# A nanobody against a bacterial DUF1599 protein

The starting design was a nanobody (VHH) that sat across a largely helical face of its target, a bacterial DUF1599 domain-containing protein.

Target sequence: MNKVEIHKEICNTLHDTYKAKNADYGDSFSKVRQEYPKAILIRLMDKLERLKRLYEIDYEPQVDESINDTLLDLANYAILELIEREAE

Starting design: DVQLVESGGGLVQAGGSLRLSCAASGFTFDDYDDYWGRQAPGKGREWVSGISWSGSITAYASSVKGRFTISRDNAKNTLYLQMNNLKPEDTALYYCAKVVFDGGGFAMYWGQGTQVTVSS

Structure prediction before any mutation:
């Protein structure tokens, strides 16, 4: 699979996750954001600090998998905030 | 059943200090953030402070920054708010909240609150 196709598949995975969670939770991020305006910053900064720590560890398969999971979480949080900004 | 119970409120004179606690029971989630909020009489809810799951990221409302300190003791499953140099404007019902992330969805859990009254 070439990189253009890999990019699309990652985006599709994020979309499928969002679609499933939206069906289960509804507009839950909007409610959190309304109550705690800095929630997105706390989430992003915590995940970034986790990523920084993971990159300091010598290679292991579990560390590599944790880096991927952390990157996906960061992308998902960024998309959630962009959705809220568009809907404003 | 998830329960969040705040304690440590009371009556204090301006310039004084209080430490609020929030104990959680029945709470088995990981990957959540903790918050303190408050509601003054006749006013809407106002966020006060937040602390991340790892404990490394804290944030404060501008009205309390430098006076309040959020912290967490994971061994006791207890969230704290140290409030120093209290002002009459800090008079409010203080409540804790936990915001759990579930893969793109969020769930919020709240306590009932503890009253803080600051007299001049």
């Amino acid at each position: 699979m070439n990189k253009v196709e890999i990019h699309k598949e990652i985006c599709n995975t994020l979309h499928d996750t969002y679609k499933a969670k939206n069906a289960d939770y509804g507009d839950s991020f909007s409610k959190v954001r309304q109550e705690y305006p800095k929630a997105i910053l706390i989430r992003l900064m915590d995940k970034l600090e986790r990523l920084k720590r993971l990159y300091e560890i010598d290679y292991e398969p579990q560390v590599d998998e944790s880096i991927n999971d952390t990157l996906l979480d960061l992308a998902n949080y960024a998309i959630l905030e962009l959705i809220e900004r568009e809907a404003e | 059943d998830v329960q969040l119970v705040e304690s440590g409120g009371g009556l204090v004179q301006a310039g004084g200090s209080l430490r609020l606690s929030c104990a959680a029971s029945g709470f088995t989630f990981d990957d959540y953030d903790d918050y303190w909020g408050r509601q003054a009489p006749g006013k809407g809810r106002e966020w006060v402070s937040g602390i991340s799951w790892s404990g490394s990221i804290t944030a404060y409302a501008s009205s309390v920054k430098g006076r309040f300190t959020i912290s967490r003791d994971n061994a006791k499953n207890t969230l704290y708010l140290q409030m120093n140099n209290l002002k009459p404007e800090d008079t409010a019902l203080y409540y804790c909240a936990k915001v759990v992330f579930d893969g793109g969805g969020f769930a919020m859990y709240w306590g009932q609150g503890t009253q803080v009254t600051v007299s001049s």

Numbering runs sequentially along each chain and follows no antibody scheme. Of the binder's three loops, CDR1 formed salt bridges with target Arg43 and Lys47, CDR2 lay against target Ile42 and Asp46, and CDR3 covered a surface including target Lys21, Phe29, Val32 and Tyr77. The framework met target Glu35 through Lys38.

All structures and binding effects here were computed, and only experiments could confirm them. Each trial made replacements in the working design, the best binder up to that point.

## 1. Positions 51, 57 and 106

This trial combined Ile51→Ser, Ile57→Leu and Phe106→Leu. Ile51 had grazed target Ile42, Ile57 had rested on target Ile42, Met45 and Asp46, and Phe106 had nestled among target Ser28, Phe29, Val32, Tyr77 and Leu80. Computed binding went down sharply. No reliable pose emerged, so the cause remained unclear.

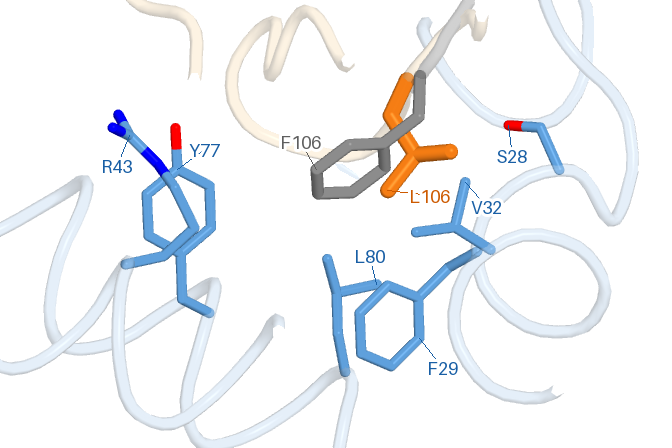
Phe106→Leu near target Phe29, Val32 and Tyr77, with the old side chain gray, the new one orange and target residues blue. Each close-up shows one of several predicted models, with close polar atoms joined by dashes; the description keeps to bonds found in a majority of the models.

## 2. Position 104

Gly104→Pro replaced a CDR3 residue that only brushed target Lys21, Ser28, Asn76 and Leu80. The variant was more likely to bind, by the model, and became the working design. Proline lay against target Thr17, Lys21 and Leu80, while the binder's Gly103 gained a backbone hydrogen bond to target Tyr77. The ring probably filled space and stiffened the loop.

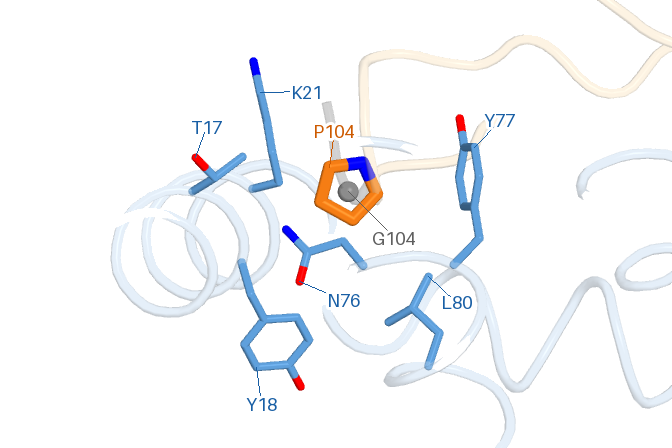
Gly104→Pro beside target Thr17, Lys21 and Leu80.

## 3. Positions 52, 102 and 104

Ser52→Tyr, Asp102→Asn and Pro104→Val came together. Ser52 had touched target Asp46, Asp102 had made a salt bridge to target Lys21, and Pro104 had held the contacts just described. By the model, binding became far less likely. The pose was uncertain, leaving added bulk, lost charge and a looser loop as possible causes.

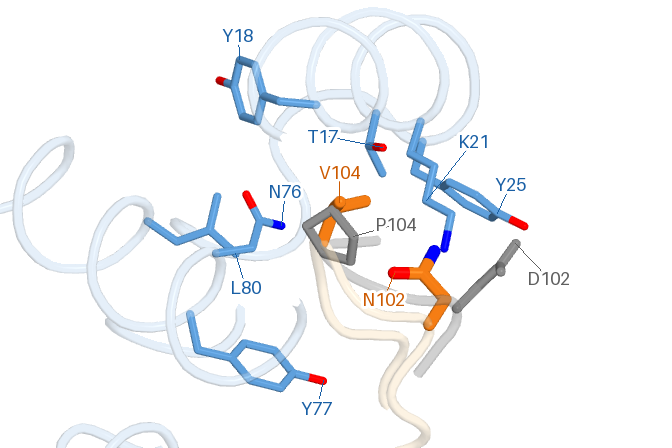
Pro104→Val and Asp102→Asn near target Thr17, Lys21 and Tyr25.

## 4. Position 57

Ile57→Lys changed a CDR2 side chain resting on target Ile42 and Met45. Computed binding went down. Lysine still touched target Met45 and formed a salt bridge with target Glu49, but left target Ile42. The charge pair apparently did not repay the lost hydrophobic contact.

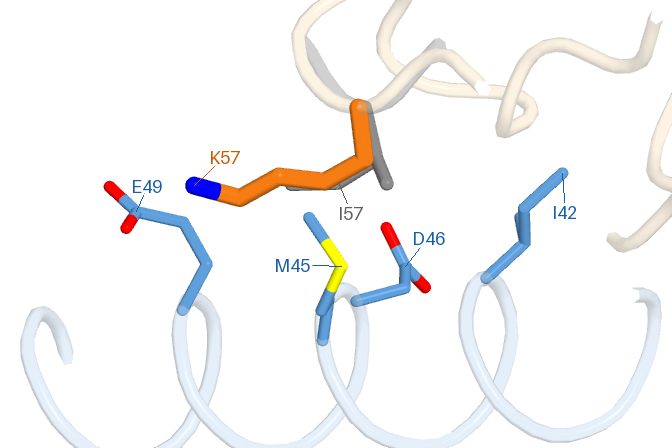
Ile57→Lys beside target Ile42, Met45 and Glu49.

## 5. Position 52

Ser52→Tyr, on its own, altered the residue against target Asp46. This design was far less likely to bind, by the model, and had no dependable pose. The ring may have been too large for the space, which could also account for trial 3.

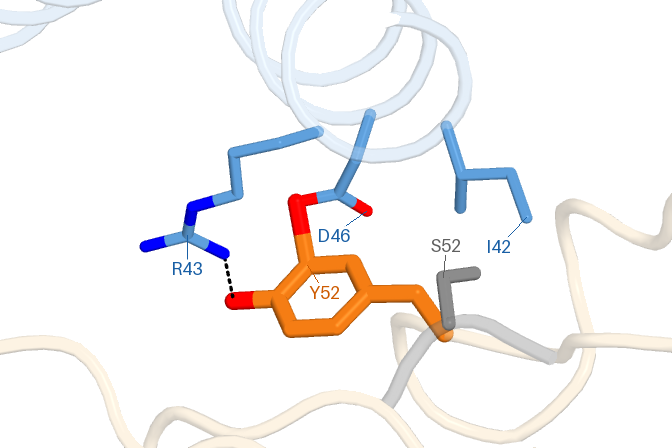
Ser52→Tyr near target Ile42, Arg43 and Asp46.

## 6. Position 106

Phe106→Gln replaced the ring lying among target Ser28, Phe29, Val32, Tyr77 and Leu80. Computed binding fell. Glutamine kept the backbone hydrogen bond to target Ser28 and still met target Phe29 and Val32, but no longer reached target Tyr77 or Leu80. A polar amide probably suited this hydrophobic patch poorly.

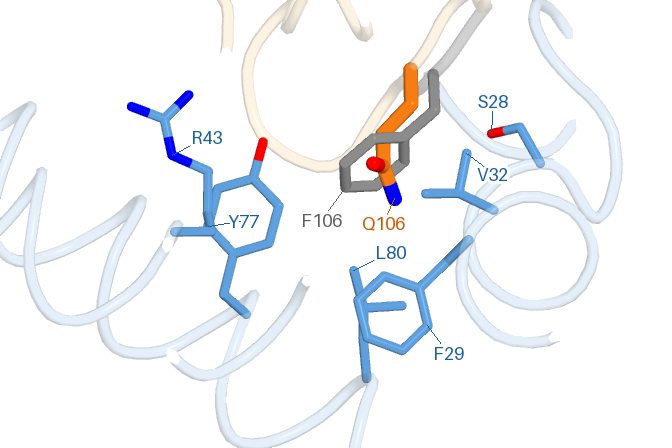
Phe106→Gln among target Phe29, Val32, Tyr77 and Leu80.

## 7. Positions 33, 59 and 105

The replacements were Asp33→Ala, Ala59→Arg and Gly105→Arg. Asp33 had paired with target Arg43, Ala59 had touched target Lys38 and Ile42, and Gly105 had skimmed target Lys21, Tyr25 and Ser28. Computed binding dropped steeply, and the binder could not be placed reliably. Removing an acid and adding arginines near target lysines may have spoiled the charge match.

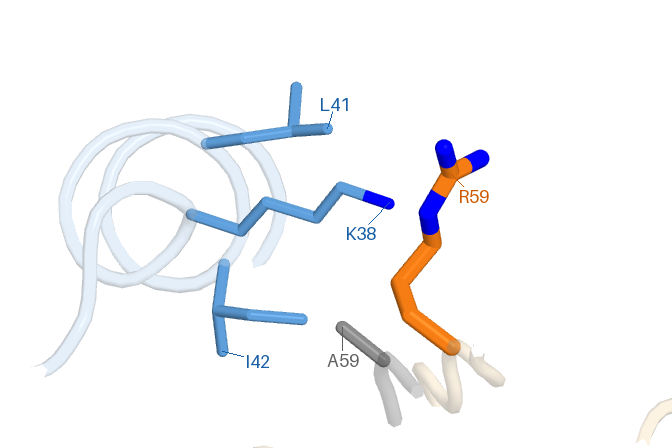
Ala59→Arg near target Lys38, Leu41 and Ile42.

## 8. Position 108

Met108→Val changed a CDR3 residue spanning target Val32, Glu35 and Tyr36. The model made this variant less likely to bind. Valine only grazed target Val32, suggesting that it lacked the reach to cover this surface.

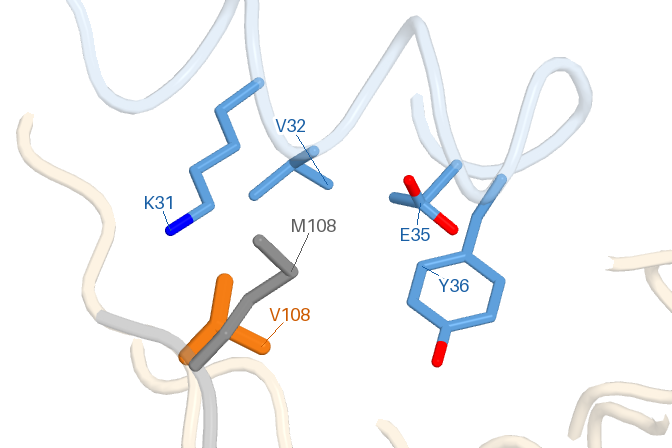
Met108→Val beside target Val32, Glu35 and Tyr36.

## 9. Positions 33, 35 and 105

This trial joined Asp33→Phe, Tyr35→Pro and Gly105→Arg. Asp33 had paired with target Arg43, Tyr35 had covered target Tyr36, Ala39 and Ile42, and Gly105 had made only glancing contacts. Computed binding went far down.

The pose shifted, with Phe33 on target Tyr36 and Ile42, Pro35 on target Tyr36, and Arg105 on target Tyr25. The binder's Trp47 left target Pro37 and Lys38. The lost salt bridge and proline's backbone constraint were plausible causes, but neither was isolated.

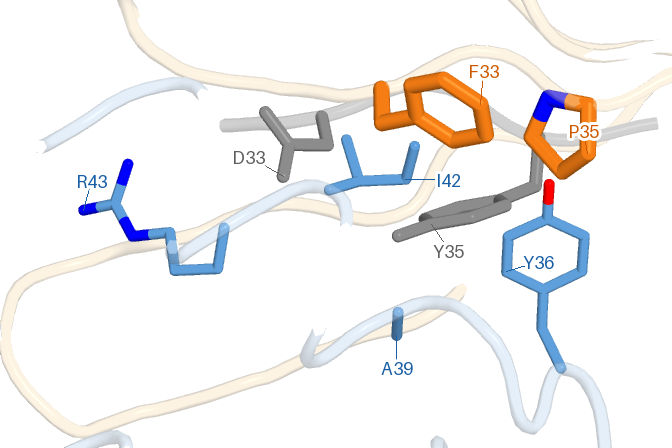
Asp33→Phe and Tyr35→Pro near target Tyr36, Ile42 and Arg43.

## 10. Position 52

Ser52→Asn replaced the serine touching target Asp46. Computed binding went up, and Asn52 joined Pro104 in the working design. Asparagine hydrogen-bonded to target Asp46 as the binder's Ser54 gave up that role, and its Ser56 gained a hydrogen bond to target Glu49. A compact donor seemed to suit this acidic spot where bulky tyrosine had not.

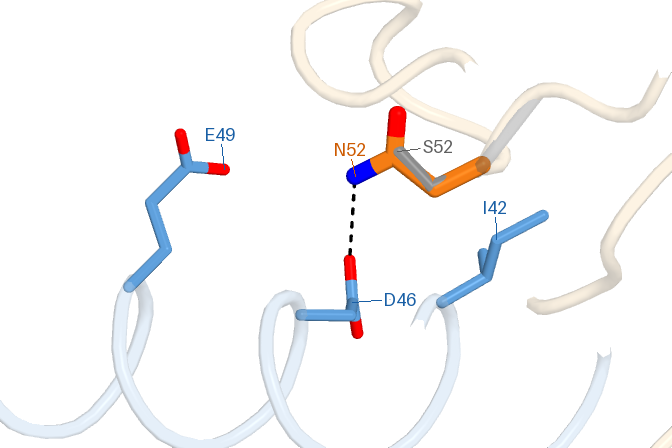
Ser52→Asn beside target Asp46 and Glu49.

## 11. Positions 57, 104 and 108

Ile57→Val, Pro104→Ile and Met108→Ile were combined. On the target, Ile57 had touched Ile42, Met45 and Asp46; Pro104 had met Thr17, Lys21 and Leu80; and Met108 had covered Lys31, Val32 and Tyr36. Computed binding was about unchanged, so the working design stayed.

Val57 lost target Asp46 and Ile108 kept only target Val32, whereas Ile104 added target Tyr18, Asn76 and Tyr77. Gains and losses may have cancelled.

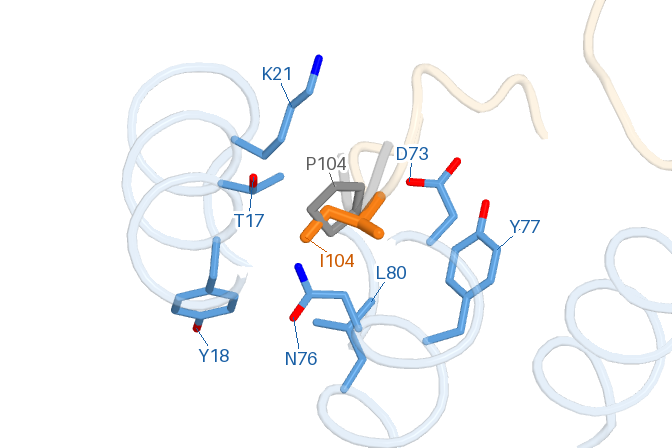
Pro104→Ile among target Tyr18, Lys21, Asn76 and Tyr77.

## 12. Position 105

Gly105→Tyr added a side chain where glycine had skimmed target Lys21, Tyr25 and Ser28. Binding became less likely, by the model. Tyrosine lay against target Tyr25 and Ser28, but the binder's Asp102 and Asn52 fitted less snugly against target Lys21 and Asp46, respectively. Glycine may have allowed a loop shape that larger residues disturbed.

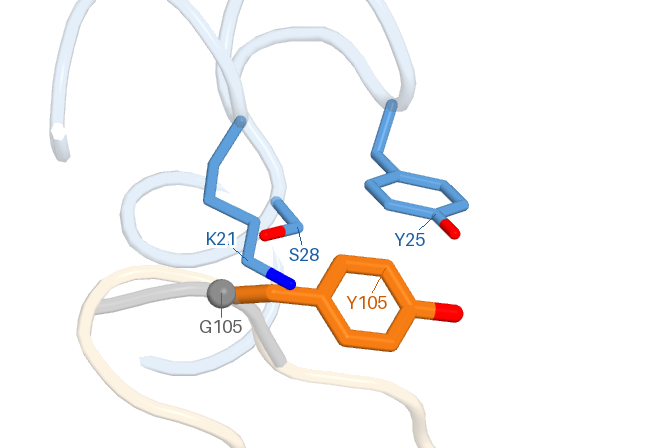
Gly105→Tyr near target Lys21, Tyr25 and Ser28.

## 13. Positions 53, 101 and 106

Trp53→Tyr, Phe101→Tyr and Phe106→Val came together. Trp53 had lacked a steady partner, Phe101 had leaned on target Arg43, and Phe106 had touched target Ser28, Phe29, Val32, Arg43, Tyr77 and Leu80. Computed binding rose, and all three replacements entered the working design.

Tyr53 also lacked a steady partner, while Tyr101 met target Arg43 and Tyr77. Val106 retained target Ser28 and Phe29, including the backbone hydrogen bond. The binder's Asp31 gained a salt bridge to target Arg43. Positions 101 and 106 may have shared the space better, although no single replacement could be credited.

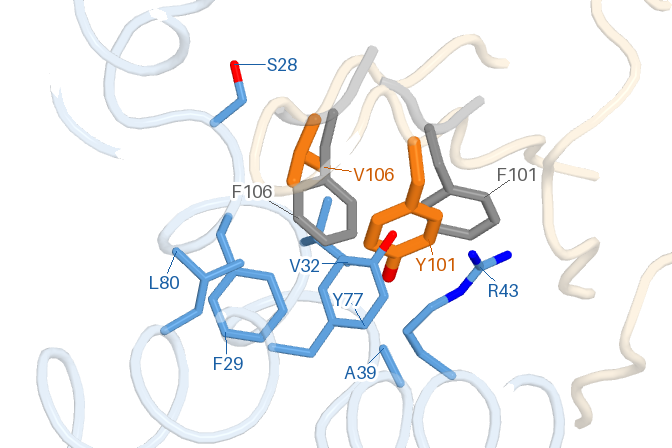
Phe106→Val and Phe101→Tyr among target Phe29, Arg43 and Tyr77.

## 14. Position 35

Tyr35→Leu replaced the ring covering target Tyr36, Ala39 and Ile42. The variant was about as likely to bind, by the model, and was not kept. Leucine held only target Tyr36, but new contacts from the binder's Met108 and Trp110 to target Glu35 perhaps compensated.

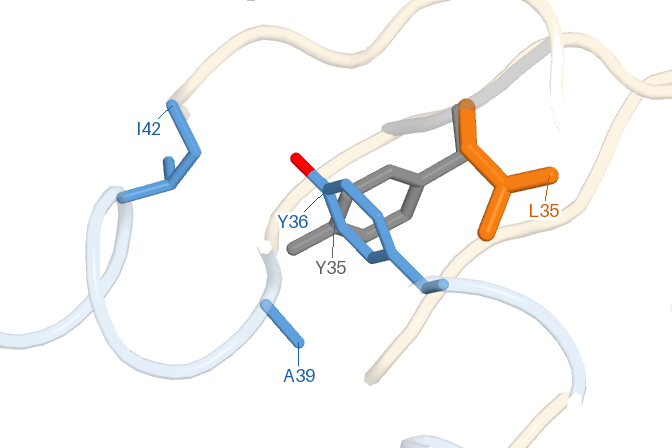
Tyr35→Leu beside target Tyr36, Ala39 and Ile42.

## 15. Position 101

Tyr101→Phe removed the hydroxyl from the ring against target Arg43 and Tyr77. Computed binding held roughly level, and the working design retained tyrosine. Phenylalanine made both contacts, suggesting that the hydroxyl contributed little to the gain in trial 13.

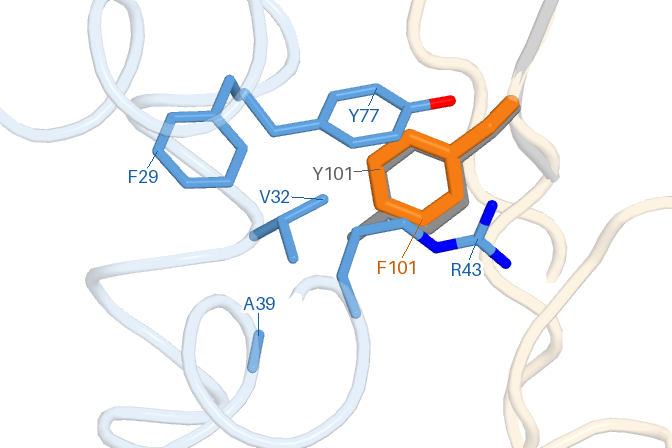
Tyr101→Phe near target Arg43 and Tyr77.

## 16. Positions 53, 56 and 101

The replacements were Tyr53→Arg, Ser56→Arg and Tyr101→Phe. Tyr53 had made no lasting contact, Ser56 had hydrogen-bonded to target Glu49, and Tyr101 had touched target Arg43 and Tyr77. Computed binding hardly moved, and none was carried forward.

The binder's Arg53 grazed target Asp46, and Phe101 kept both contacts. Arg56 formed a salt bridge with target Glu49 but approached the target's own Arg53, so repulsion may have offset attraction.

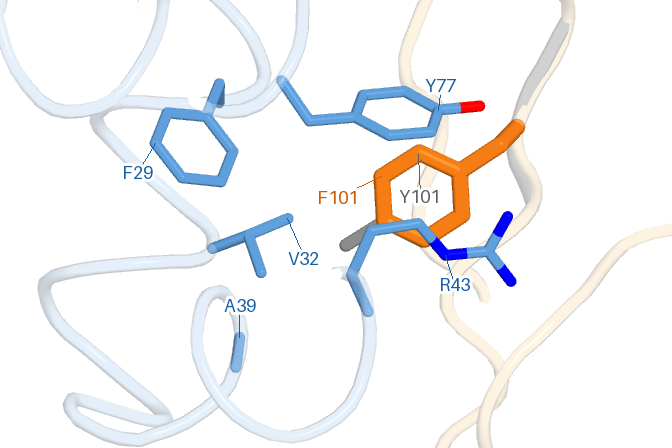
Tyr101→Phe with target Phe29, Val32, Arg43 and Tyr77.

## 17. Position 101

Tyr101→Gln exchanged the ring against target Arg43 and Tyr77 for an amide. By the model, this variant was far less likely to bind. Glutamine still touched target Arg43 and hydrogen-bonded to target Tyr77, but the binder's Pro104 and Val106 lost target Tyr18 and Phe29, respectively. Since phenylalanine had been tolerated, the aromatic ring probably supported the surrounding loop's fit.

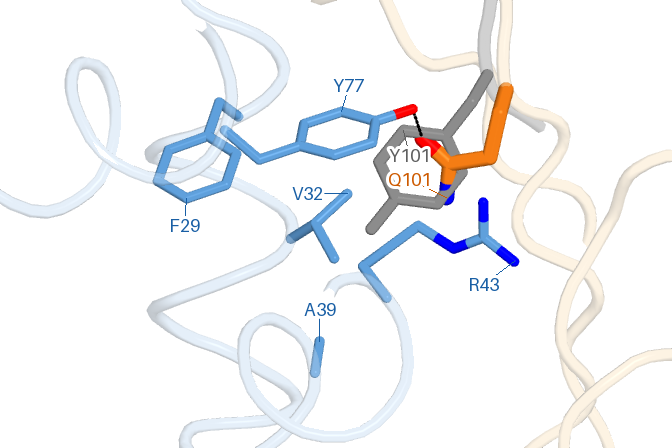
Tyr101→Gln near target Phe29, Arg43 and Tyr77.

## The final design and what the target favored

The best design came from trial 13 and carried Ser52→Asn, Trp53→Tyr, Phe101→Tyr, Gly104→Pro and Phe106→Val. By the model, it was far more likely to bind than the start, and its interface was predicted with confidence.

Final design: DVQLVESGGGLVQAGGSLRLSCAASGFTFDDYDDYWGRQAPGKGREWVSGINYSGSITAYASSVKGRFTISRDNAKNTLYLQMNNLKPEDTALYYCAKVVYDGPGVAMYWGQGTQVTVSS

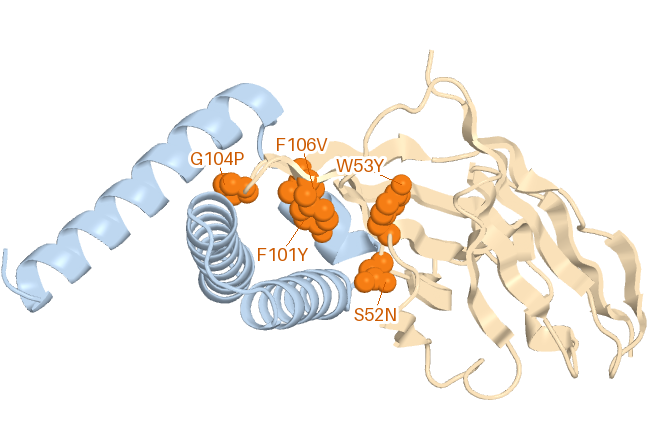
The final complex, with the target pale blue, the binder pale orange and side chains differing from the start as orange spheres.

In CDR3, the predictions favored an aromatic ring at 101 against target Arg43 and Tyr77, proline at 104 against target Thr17, Lys21 and Leu80, and glycine at 105. They preferred a nonpolar residue at 106 beside target Phe29, where valine sufficed in the final setting, and methionine's reach at 108 across target Val32 and Tyr36.

In CDR2, they favored a compact hydrogen-bond donor at 52 facing target Asp46 and a hydrophobic residue at 57 on target Ile42 and Met45. The binder's Asp31, Asp33 and Asp102 complemented target Arg43, Lys47 and Lys21, although none was tested alone. Binder positions 35, 53 and 56 tolerated some change.

The predictions argued against a bulky ring at 52 or 105, lysine at 57, glutamine at 101 or 106, and valine at 108. An added salt bridge or hydrogen bond did not raise computed binding when it came at the cost of a well-fitted hydrophobic or aromatic side chain.